The target is an HTH marR-type domain-containing protein from Cellulomonadaceae.

Target sequence: MGTALSQLIGPLRRGIHRVSRADDVSARVTGSQVAERHVTEPQIEVLRLLASGGAAWSTGTLAVRLDLAPSTLSNLLKAMERGGLITRTRVVDDQRRVDVAVQESGLEALRRHDAHVAHVLDGYLAGLSEHDRDALERALPALARLTDALGGASAGSR

Starting binder sequence: MSRKLARAIVFFIYGFDELERFRRRARRFRRRSGDPGLNRELREHDREFLESFRERFRRRLRALR

This is the structural model for those sequences.
């Protein structure tokens, strides 16, 4: 990815996140069913990793991937387990290894989060010109091809 | 149509940002650690994440039309 693209994505993600929380109407929705969408950003990061499927994640690999101290990750996972988002299972033949799995409620929380963010973004897209919306739509296939090129370099070598 | 576009954009932004942070963090750990087993697991997770991302992104693009 080019420098301009990389420099744009982080701020765009943070901007979308900020406006999504503001749309939650800071004063009106607390302790209600909408409040169940207030999964913290660190929890969303864990859920997104687990939702990718594939091999089981251990607390060790998660700590490295999230760049978290073990105690910080342990507290995060305890809160998520209490909330029903994940389970932790000690590996039978390796007592030091704990595997983490997402529960359906965790996948649903992630889907609700992403749907809410998309809903808010859709409102901003409606305010753009048709020309700009078309430009964005045309850009997505090119980005997919770029992603394929980046993935091909790593996937085919092993 | 515009809702599907928003979903595709959100998916791309979150996935790409996660992939870049992911690789940067894993590379830093590999420099500091000599545990070959853990490094192999991290590489496998990276490959699986990327494959999943590519498949799901293409699915969303097909839904636009």
């Amino acid at each position: 990815m080019g420098t301009a693209l990389s420099q744009l994505i982080g701020p765009l993600r943070r901007g979308i996140h900020r406006v999504s929380r503001a749309d939650d109407v800071s004063a009106r929705v607390t302790g209600s069913q909408v409040a169940e969408r207030h999964v913290t950003e660190p929890q969303i990061e864990v859920l997104r990793l687990l939702a990718s499927g594939g091999a089981a994640w251990s607390t060790g690999t998660l700590a490295v991937r999230l760049d978290l101290a073990p105690s910080t990750l342990s507290n995060l996972l305890k809160a998520m387990e209490r909330g029903g988002l994940i389970t932790r299972t000690r590996v039978v033949d390796d007592q030091r290894r704990v595997d983490v799995a997402v529960q359906e409620s965790g996948l649903e929380a992630l889907r609700r989060h992403d749907a809410h963010v998309a809903h808010v973004l859709d409102g901003y897209l409606a305010g753009l010109s048709e020309h700009d919306r078309d430009a964005l739509e045309r850009a997505l296939p090119a980005l997919a091809r770029l992603t394929d090129a980046l993935g091909g370099a790593s996937a085919g070598s092993r | 149509m515009s809702r599907k576009l928003a979903r595709a954009i959100v998916f791309f932004i979150y996935g790409f940002d996660e992939l870049e942070r992911f690789r940067r963090r894993a590379r830093r750990f590999r420099r500091r650690s000599g545990d070959p087993g853990l490094n192999r697991e991290l590489r496998e997770h990276d490959r699986e994440f990327l494959e999943s991302f590519r498949e799901r992104f293409r699915r969303r693009l097909r839904a636009l039309r």

All structures and binding effects described here are inferred by computation, not observed in experiments.

Step 1 introduces p.Glu18Leu + p.Phe22Thr in the binder's first helix. Glu18 has no stable partner, while Phe22 rests on target Leu49 and Arg65. As long as both mutations are included, the binder is predicted to outbind the starting sequence, and this variant becomes the parent sequence. Leu18 lies against target Arg48 and Leu49, and Thr22 forms a backbone hydrogen bond with Arg65. Leucine may cover this partly nonpolar patch better than glutamate, although the two contributions cannot be separated.

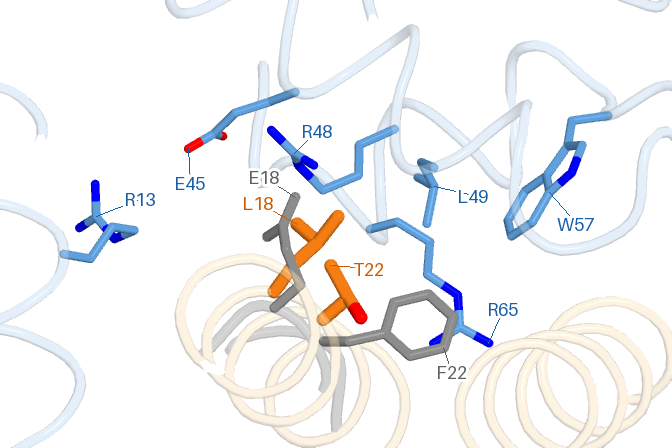
Binder p.Glu18Leu + p.Phe22Thr near target Arg48, Leu49 and Arg65, with old side chains gray, new ones orange and target residues blue. Only one of the repeated predictions is pictured each time, with dashes for its possible hydrogen bonds; the discussion ignores those that don't recur across predictions.

Step 2 tests p.Asp17Glu + p.Leu42Pro. Asp17 touches target Ile9 and pairs with Arg13; Leu42, in the second helix, meets target Thr61, Val64 and Arg65. When these mutations are applied, predicted binding weakens sharply, and both are discarded. Glu17 keeps the salt bridge but leaves Ile9, and Pro42 retains only Thr61. Proline lacks a backbone amide hydrogen and may distort the helix.

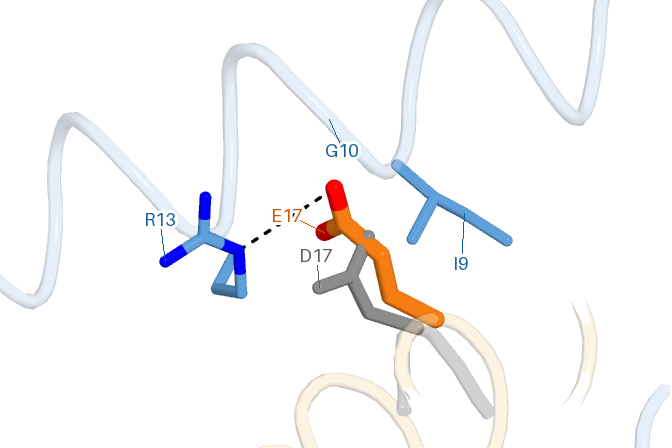
Binder p.Asp17Glu beside target Ile9, Gly10 and Arg13.

Step 3 combines p.Ile13Tyr + p.Arg58Phe. Ile13 nestles among target Ile9, Leu12, Arg13 and Ile16, and Arg58 pairs with target Asp148. With these in place, the binder is predicted to fall far below the parent sequence, which is retained. Tyr13 loses Ile9 and Leu12, while Phe58 trades the salt bridge for contact with target Ala144. Binder Phe12 and Asp17 also leave target Ile9, suggesting that tyrosine is too bulky here.

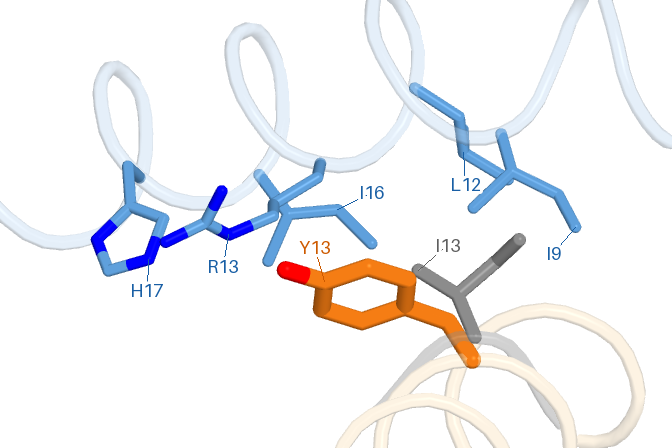
Binder p.Ile13Tyr among target Ile9, Leu12, Arg13 and Ile16.

Step 4 makes p.Arg7Asp + p.Arg25Asn. Arg7 lies against target Ala118; Arg25 hydrogen-bonds to the backbone of target Arg65 and touches Leu66 and Asp67. With this pair, the modelled association seems to improve, and both mutations join the parent sequence. Asp7 only grazes Ala118, while Asn25 keeps the backbone bond and settles against Arg65. Binder Thr22 gains a hydrogen bond to that arginine, although Leu42 loses one. Less positive charge near Arg65 may help.

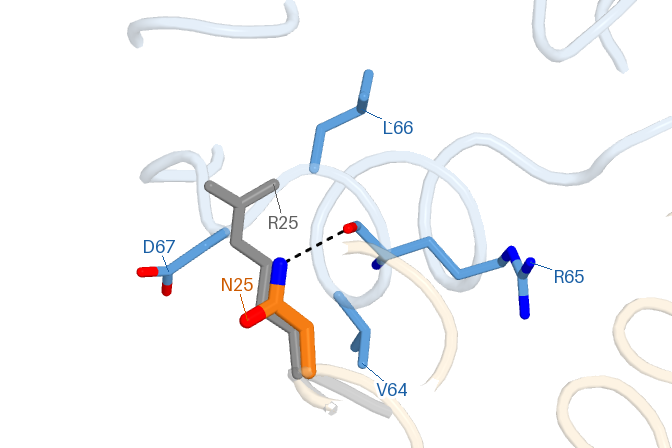
Binder p.Arg25Asn beside target Val64, Arg65, Leu66 and Asp67.

Step 5 introduces p.Phe12Tyr + p.Phe49Glu + p.Leu50Phe. Phe12 contacts target Ile9 and Leu143, Phe49 covers target Leu49 and Ser52, and Leu50 meets target Gly151. As long as all three are included, the binder is expected to track the parent sequence closely, so none is kept. Tyr12 exchanges Ile9 for a hydrogen bond to target Thr147, which Phe50 also reaches. Glu49 shifts to target Trp57 and forms a salt bridge with Arg65. Polar gains may offset the lost nonpolar contacts.

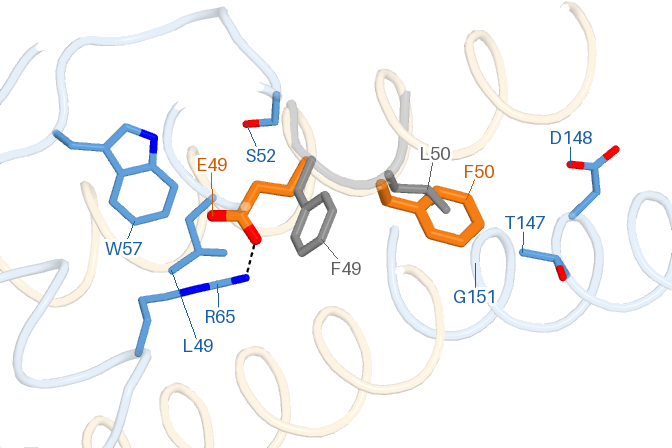
Binder p.Phe49Glu + p.Leu50Phe with target Leu49, Trp57, Arg65, Thr147 and Gly151.

Step 6 tests p.Ser2Ala + p.Leu18Val + p.Phe49Lys. Ser2 brushes target Asp122, Leu18 contacts target Arg48 and Leu49, and Phe49 covers target Leu49 and Ser52. When these are applied, contact with the target should weaken greatly, and the variant is dropped. Ala2 remains marginal, the shorter Val18 loses Arg48, and Lys49 leaves Leu49 and approaches target Arg65. Charge repulsion and thinner coverage of target Leu49 are both plausible causes.

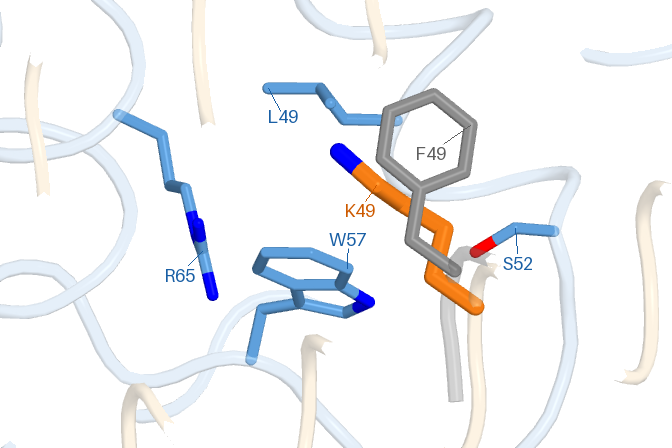
Binder p.Phe49Lys near target Leu49, Ser52, Trp57 and Arg65.

Step 7 combines p.Thr22Ser + p.Phe49Tyr. Thr22 hydrogen-bonds to target Arg65, and Phe49 sits over target Leu49 and Ser52. With both in place, the binder matches the parent sequence in the prediction, and neither is adopted. Ser22 still bonds to Arg65 and Tyr49 keeps the same partners, probably because the hydroxyl and the aromatic ring are each preserved.

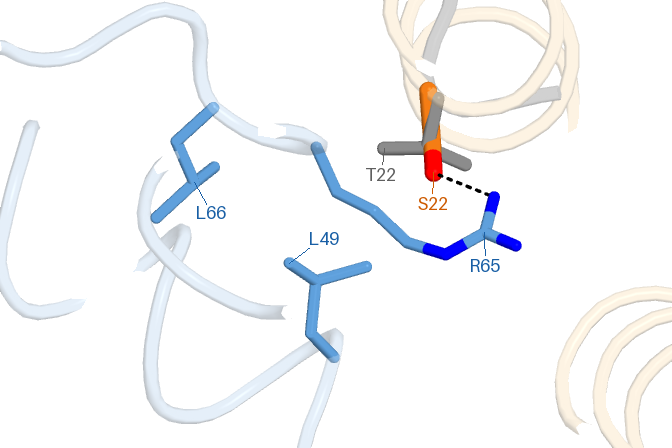
Binder p.Thr22Ser beside target Leu49, Arg65 and Leu66.

Step 8 makes p.Arg54His + p.Leu64Lys in the second helix. Arg54 forms a salt bridge with target Asp148, and Leu64 lightly touches target Glu137 and Leu140. With these mutations, the computed association seems to deteriorate, so the parent sequence stands. His54 contacts target Thr147 and hydrogen-bonds to Asp148, while Lys64 has no lasting partner. A largely neutral histidine may be a poor substitute for the charge pair, though the lost leucine could also matter.

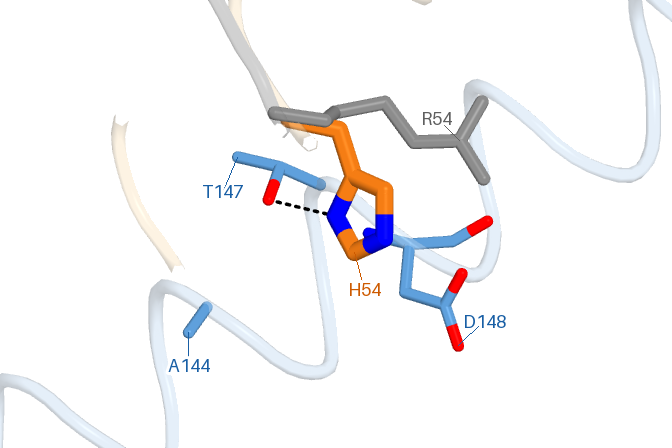
Binder p.Arg54His near target Ala144, Thr147 and Asp148.

Step 9 introduces p.Ser2Gln + p.Glu48Lys. Ser2 grazes target Asp122, and Glu48 skims target Ser52, Gly53 and Gly54. As long as this pair is included, predicted binding stays close to that of the parent sequence, which is unchanged. Gln2 hydrogen-bonds to Asp122 and reaches target Leu125 and Ala126, while Lys48 stays peripheral. Bonds at an exposed helix end may gain little because water competes for them.

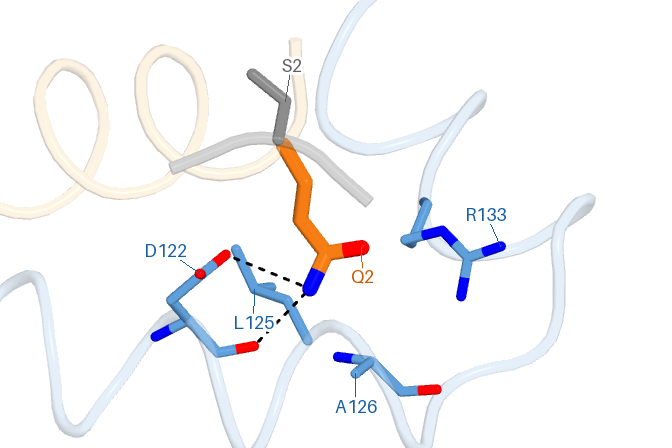
Binder p.Ser2Gln near target Asp122, Leu125 and Ala126.

Step 10 tests p.Tyr14Arg + p.Asp46Glu. Tyr14 contacts target Arg13, Arg48, His113 and Val117, and Asp46 pairs with target Arg65. When both are applied, predicted binding persists essentially unchanged, and neither is kept. Arg14 hydrogen-bonds to target Ser20 and His113 and pairs with target Glu41, but lies near the like-charged Arg48. Glu46 loses the salt bridge. These gains and losses may cancel.

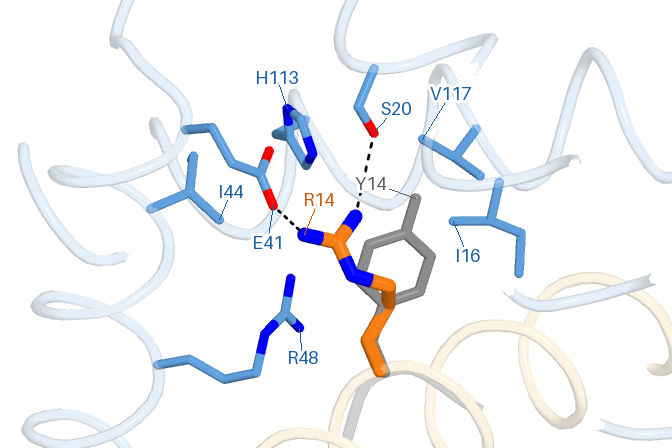
Binder p.Tyr14Arg among target Ser20, Glu41, Arg48 and His113.

Step 11 combines p.Val10Gly + p.Asp46Glu + p.Phe49Tyr. Val10 presses against target Val117, Ala118 and Leu121, Asp46 pairs with target Arg65, and Phe49 covers target Leu49 and Ser52. With all three in place, the binder is predicted to outperform the parent sequence and replaces it. Gly10 and Glu46 make only faint contact, while Tyr49 adds target Arg48. Elsewhere, binder Arg3 pairs with target Asp122, Ile9 reaches target Leu136, and Tyr14 reaches target Ile16. Removing valine may let the first helix seat better. The other two mutations each appeared in neutral steps, but p.Val10Gly is never tested alone.

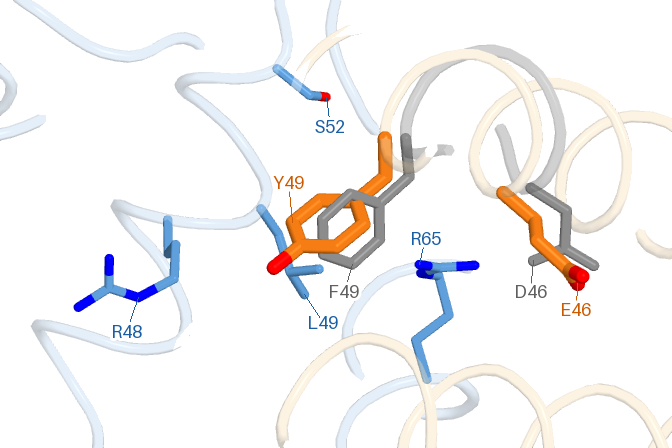
Binder p.Asp46Glu + p.Phe49Tyr near target Arg48, Leu49, Ser52 and Arg65.

Step 12 makes p.Ser2Ile + p.Glu44Arg. Ser2 now hydrogen-bonds to target Asp122, and Glu44 has no consistent contact. With this pair, the modelled association seems to hold, and the parent sequence is retained. Ile2 lies along target Asp122, Leu125, Ala126 and Arg133, while Arg44 just reaches target Ala55. The added packing may simply compensate for the lost hydrogen bond.

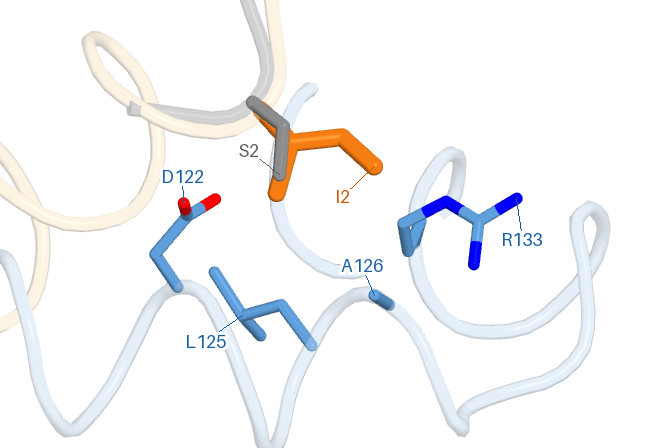
Binder p.Ser2Ile beside target Asp122, Leu125, Ala126 and Arg133.

Step 13 introduces p.Ile9Leu + p.Leu61Val. Ile9 contacts target Leu125 and Leu136, and Leu61 contacts target Leu140. As long as both are included, the binder is expected to stay level with the parent sequence, so neither is carried forward. Leu9 sits more loosely, while Val61 keeps Leu140 and adds target Pro141. This nonpolar surface appears to tolerate modest changes in side-chain shape.

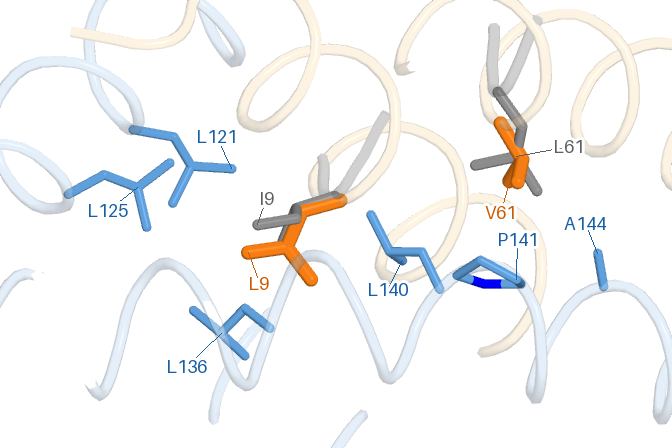
Binder p.Ile9Leu + p.Leu61Val with target Leu125, Leu136, Leu140 and Pro141.

Step 14 tests p.Gly15Ser + p.Arg27Gln. Gly15 brushes target Arg48, and Arg27 has no stable partner. When these are applied, binding should remain about the same in the model, and they are set aside. Ser15 is equally marginal and Gln27 remains free of the target, so neither position seems to contribute much.

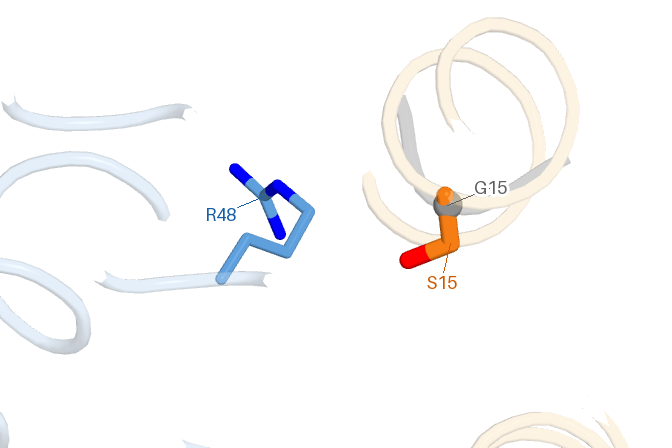
Binder p.Gly15Ser beside target Arg48.

Step 15 combines p.Ser2Ile + p.Arg58His. Ser2 bonds to target Asp122, and Arg58 touches target Ala144 and pairs with Asp148. With both in place, the binder is predicted to match the parent sequence, which stays. Ile2 repeats its contacts from step 12, and His58 hydrogen-bonds to Asp148. The salt bridge from position 58 thus appears dispensable, at least when a polar contact replaces it.

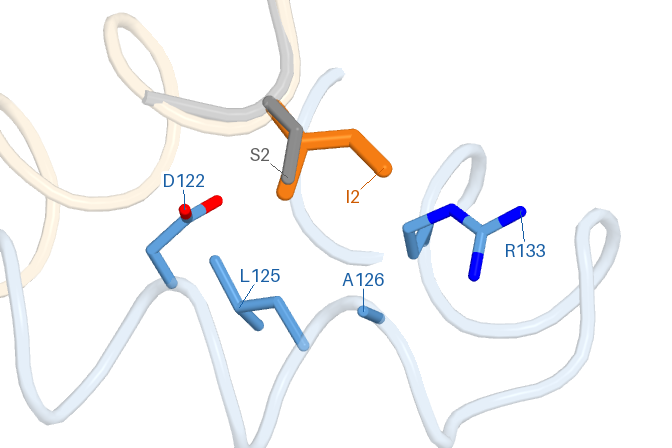
Binder p.Ser2Ile near target Asp122, Leu125, Ala126 and Arg133.

Step 16 makes p.Ala26Ser + p.Phe29Tyr. Ala26 grazes target Val64, and Phe29 rests on it. With these mutations, the computed association appears steady, and neither is adopted. Ser26 lightly touches target Val64 and Arg65, and Tyr29 keeps the ring contact. Neither added hydroxyl finds a hydrogen-bond partner on the target, which may explain the lack of effect.

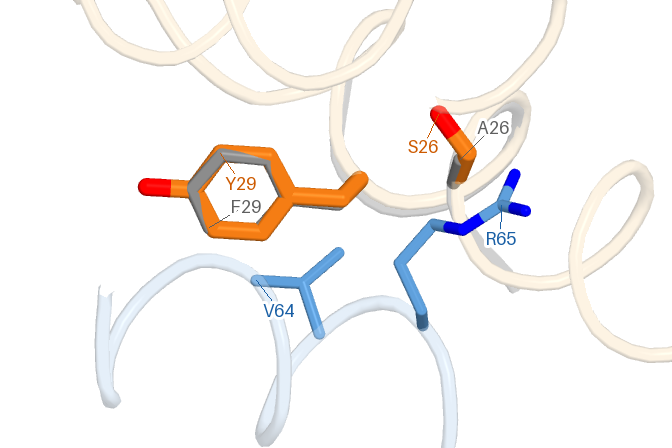
Binder p.Ala26Ser + p.Phe29Tyr beside target Val64 and Arg65.

Step 17 introduces p.Leu5Val + p.Leu38Ala. Leu5 contacts target Leu125 and Glu137, and Leu38 contacts target Thr61. As long as both are included, the binder is predicted to keep pace with the parent sequence, which is retained. Val5 keeps only Glu137 and Ala38 loses contact, while binder Ala8 gains target Leu140. The lost contacts probably contribute little at these edges of the interface.

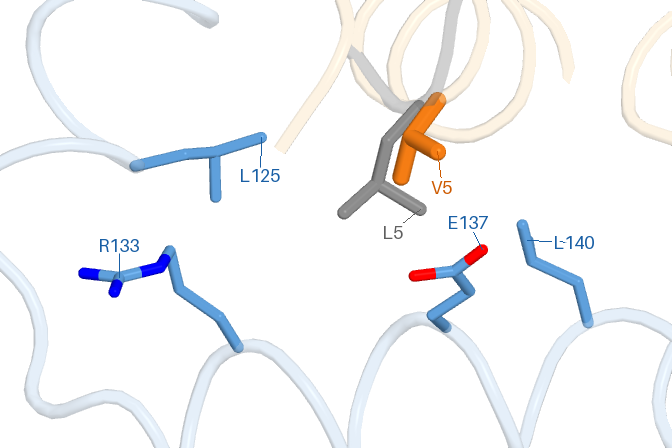
Binder p.Leu5Val near target Leu125, Glu137 and Leu140.

The best design is that of step 11, carrying p.Arg7Asp + p.Val10Gly + p.Glu18Leu + p.Phe22Thr + p.Arg25Asn + p.Asp46Glu + p.Phe49Tyr. It is predicted to bind far better than the starting sequence, with a confidently modelled interface.

Final binder sequence: MSRKLADAIGFFIYGFDLLERTRRNARRFRRRSGDPGLNRELREHEREYLESFRERFRRRLRALR

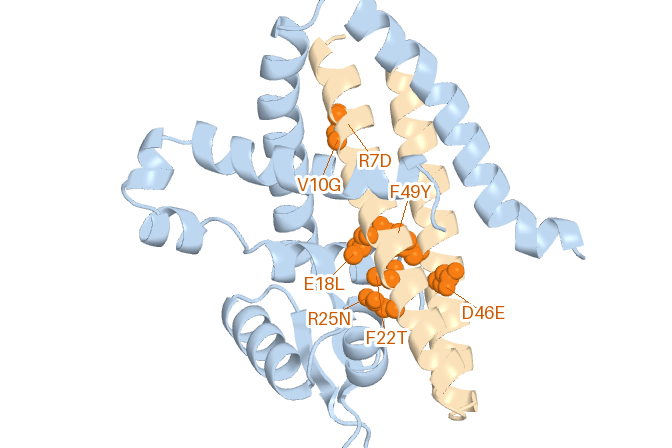
The final complex, with the target pale blue, the binder pale orange and side chains that differ from the start shown as orange spheres.

The predictions favor a binder whose two helices cover the target's nonpolar patches, although every preference is inferred from combined mutations. Binder Phe12, Ile13 and Phe16 gather around target Ile9, with a compact aliphatic residue preferred at 13. Binder positions 9, 57 and 61 supply hydrophobic side chains to target Leu125, Leu136, Leu140 and Leu143, and glycine at 10 may allow a closer fit. Target Arg48 and Leu49 are well served by leucine at binder position 18 and an aromatic ring at 49. Around target Arg65, the favored binder residues are a small hydroxyl-bearing one at 22, asparagine at 25 and leucine at 42. Salt bridges link binder Asp17 to target Arg13, binder Arg3 to target Asp122, and binder Arg54 to target Asp148.

The predictions disfavor variants with proline at binder position 42, a bulky ring at 13, lysine at 49 near target Arg65, or histidine at 54, though accompanying mutations may share the blame. Extra contacts at peripheral positions such as 2 bring no clear predicted gain.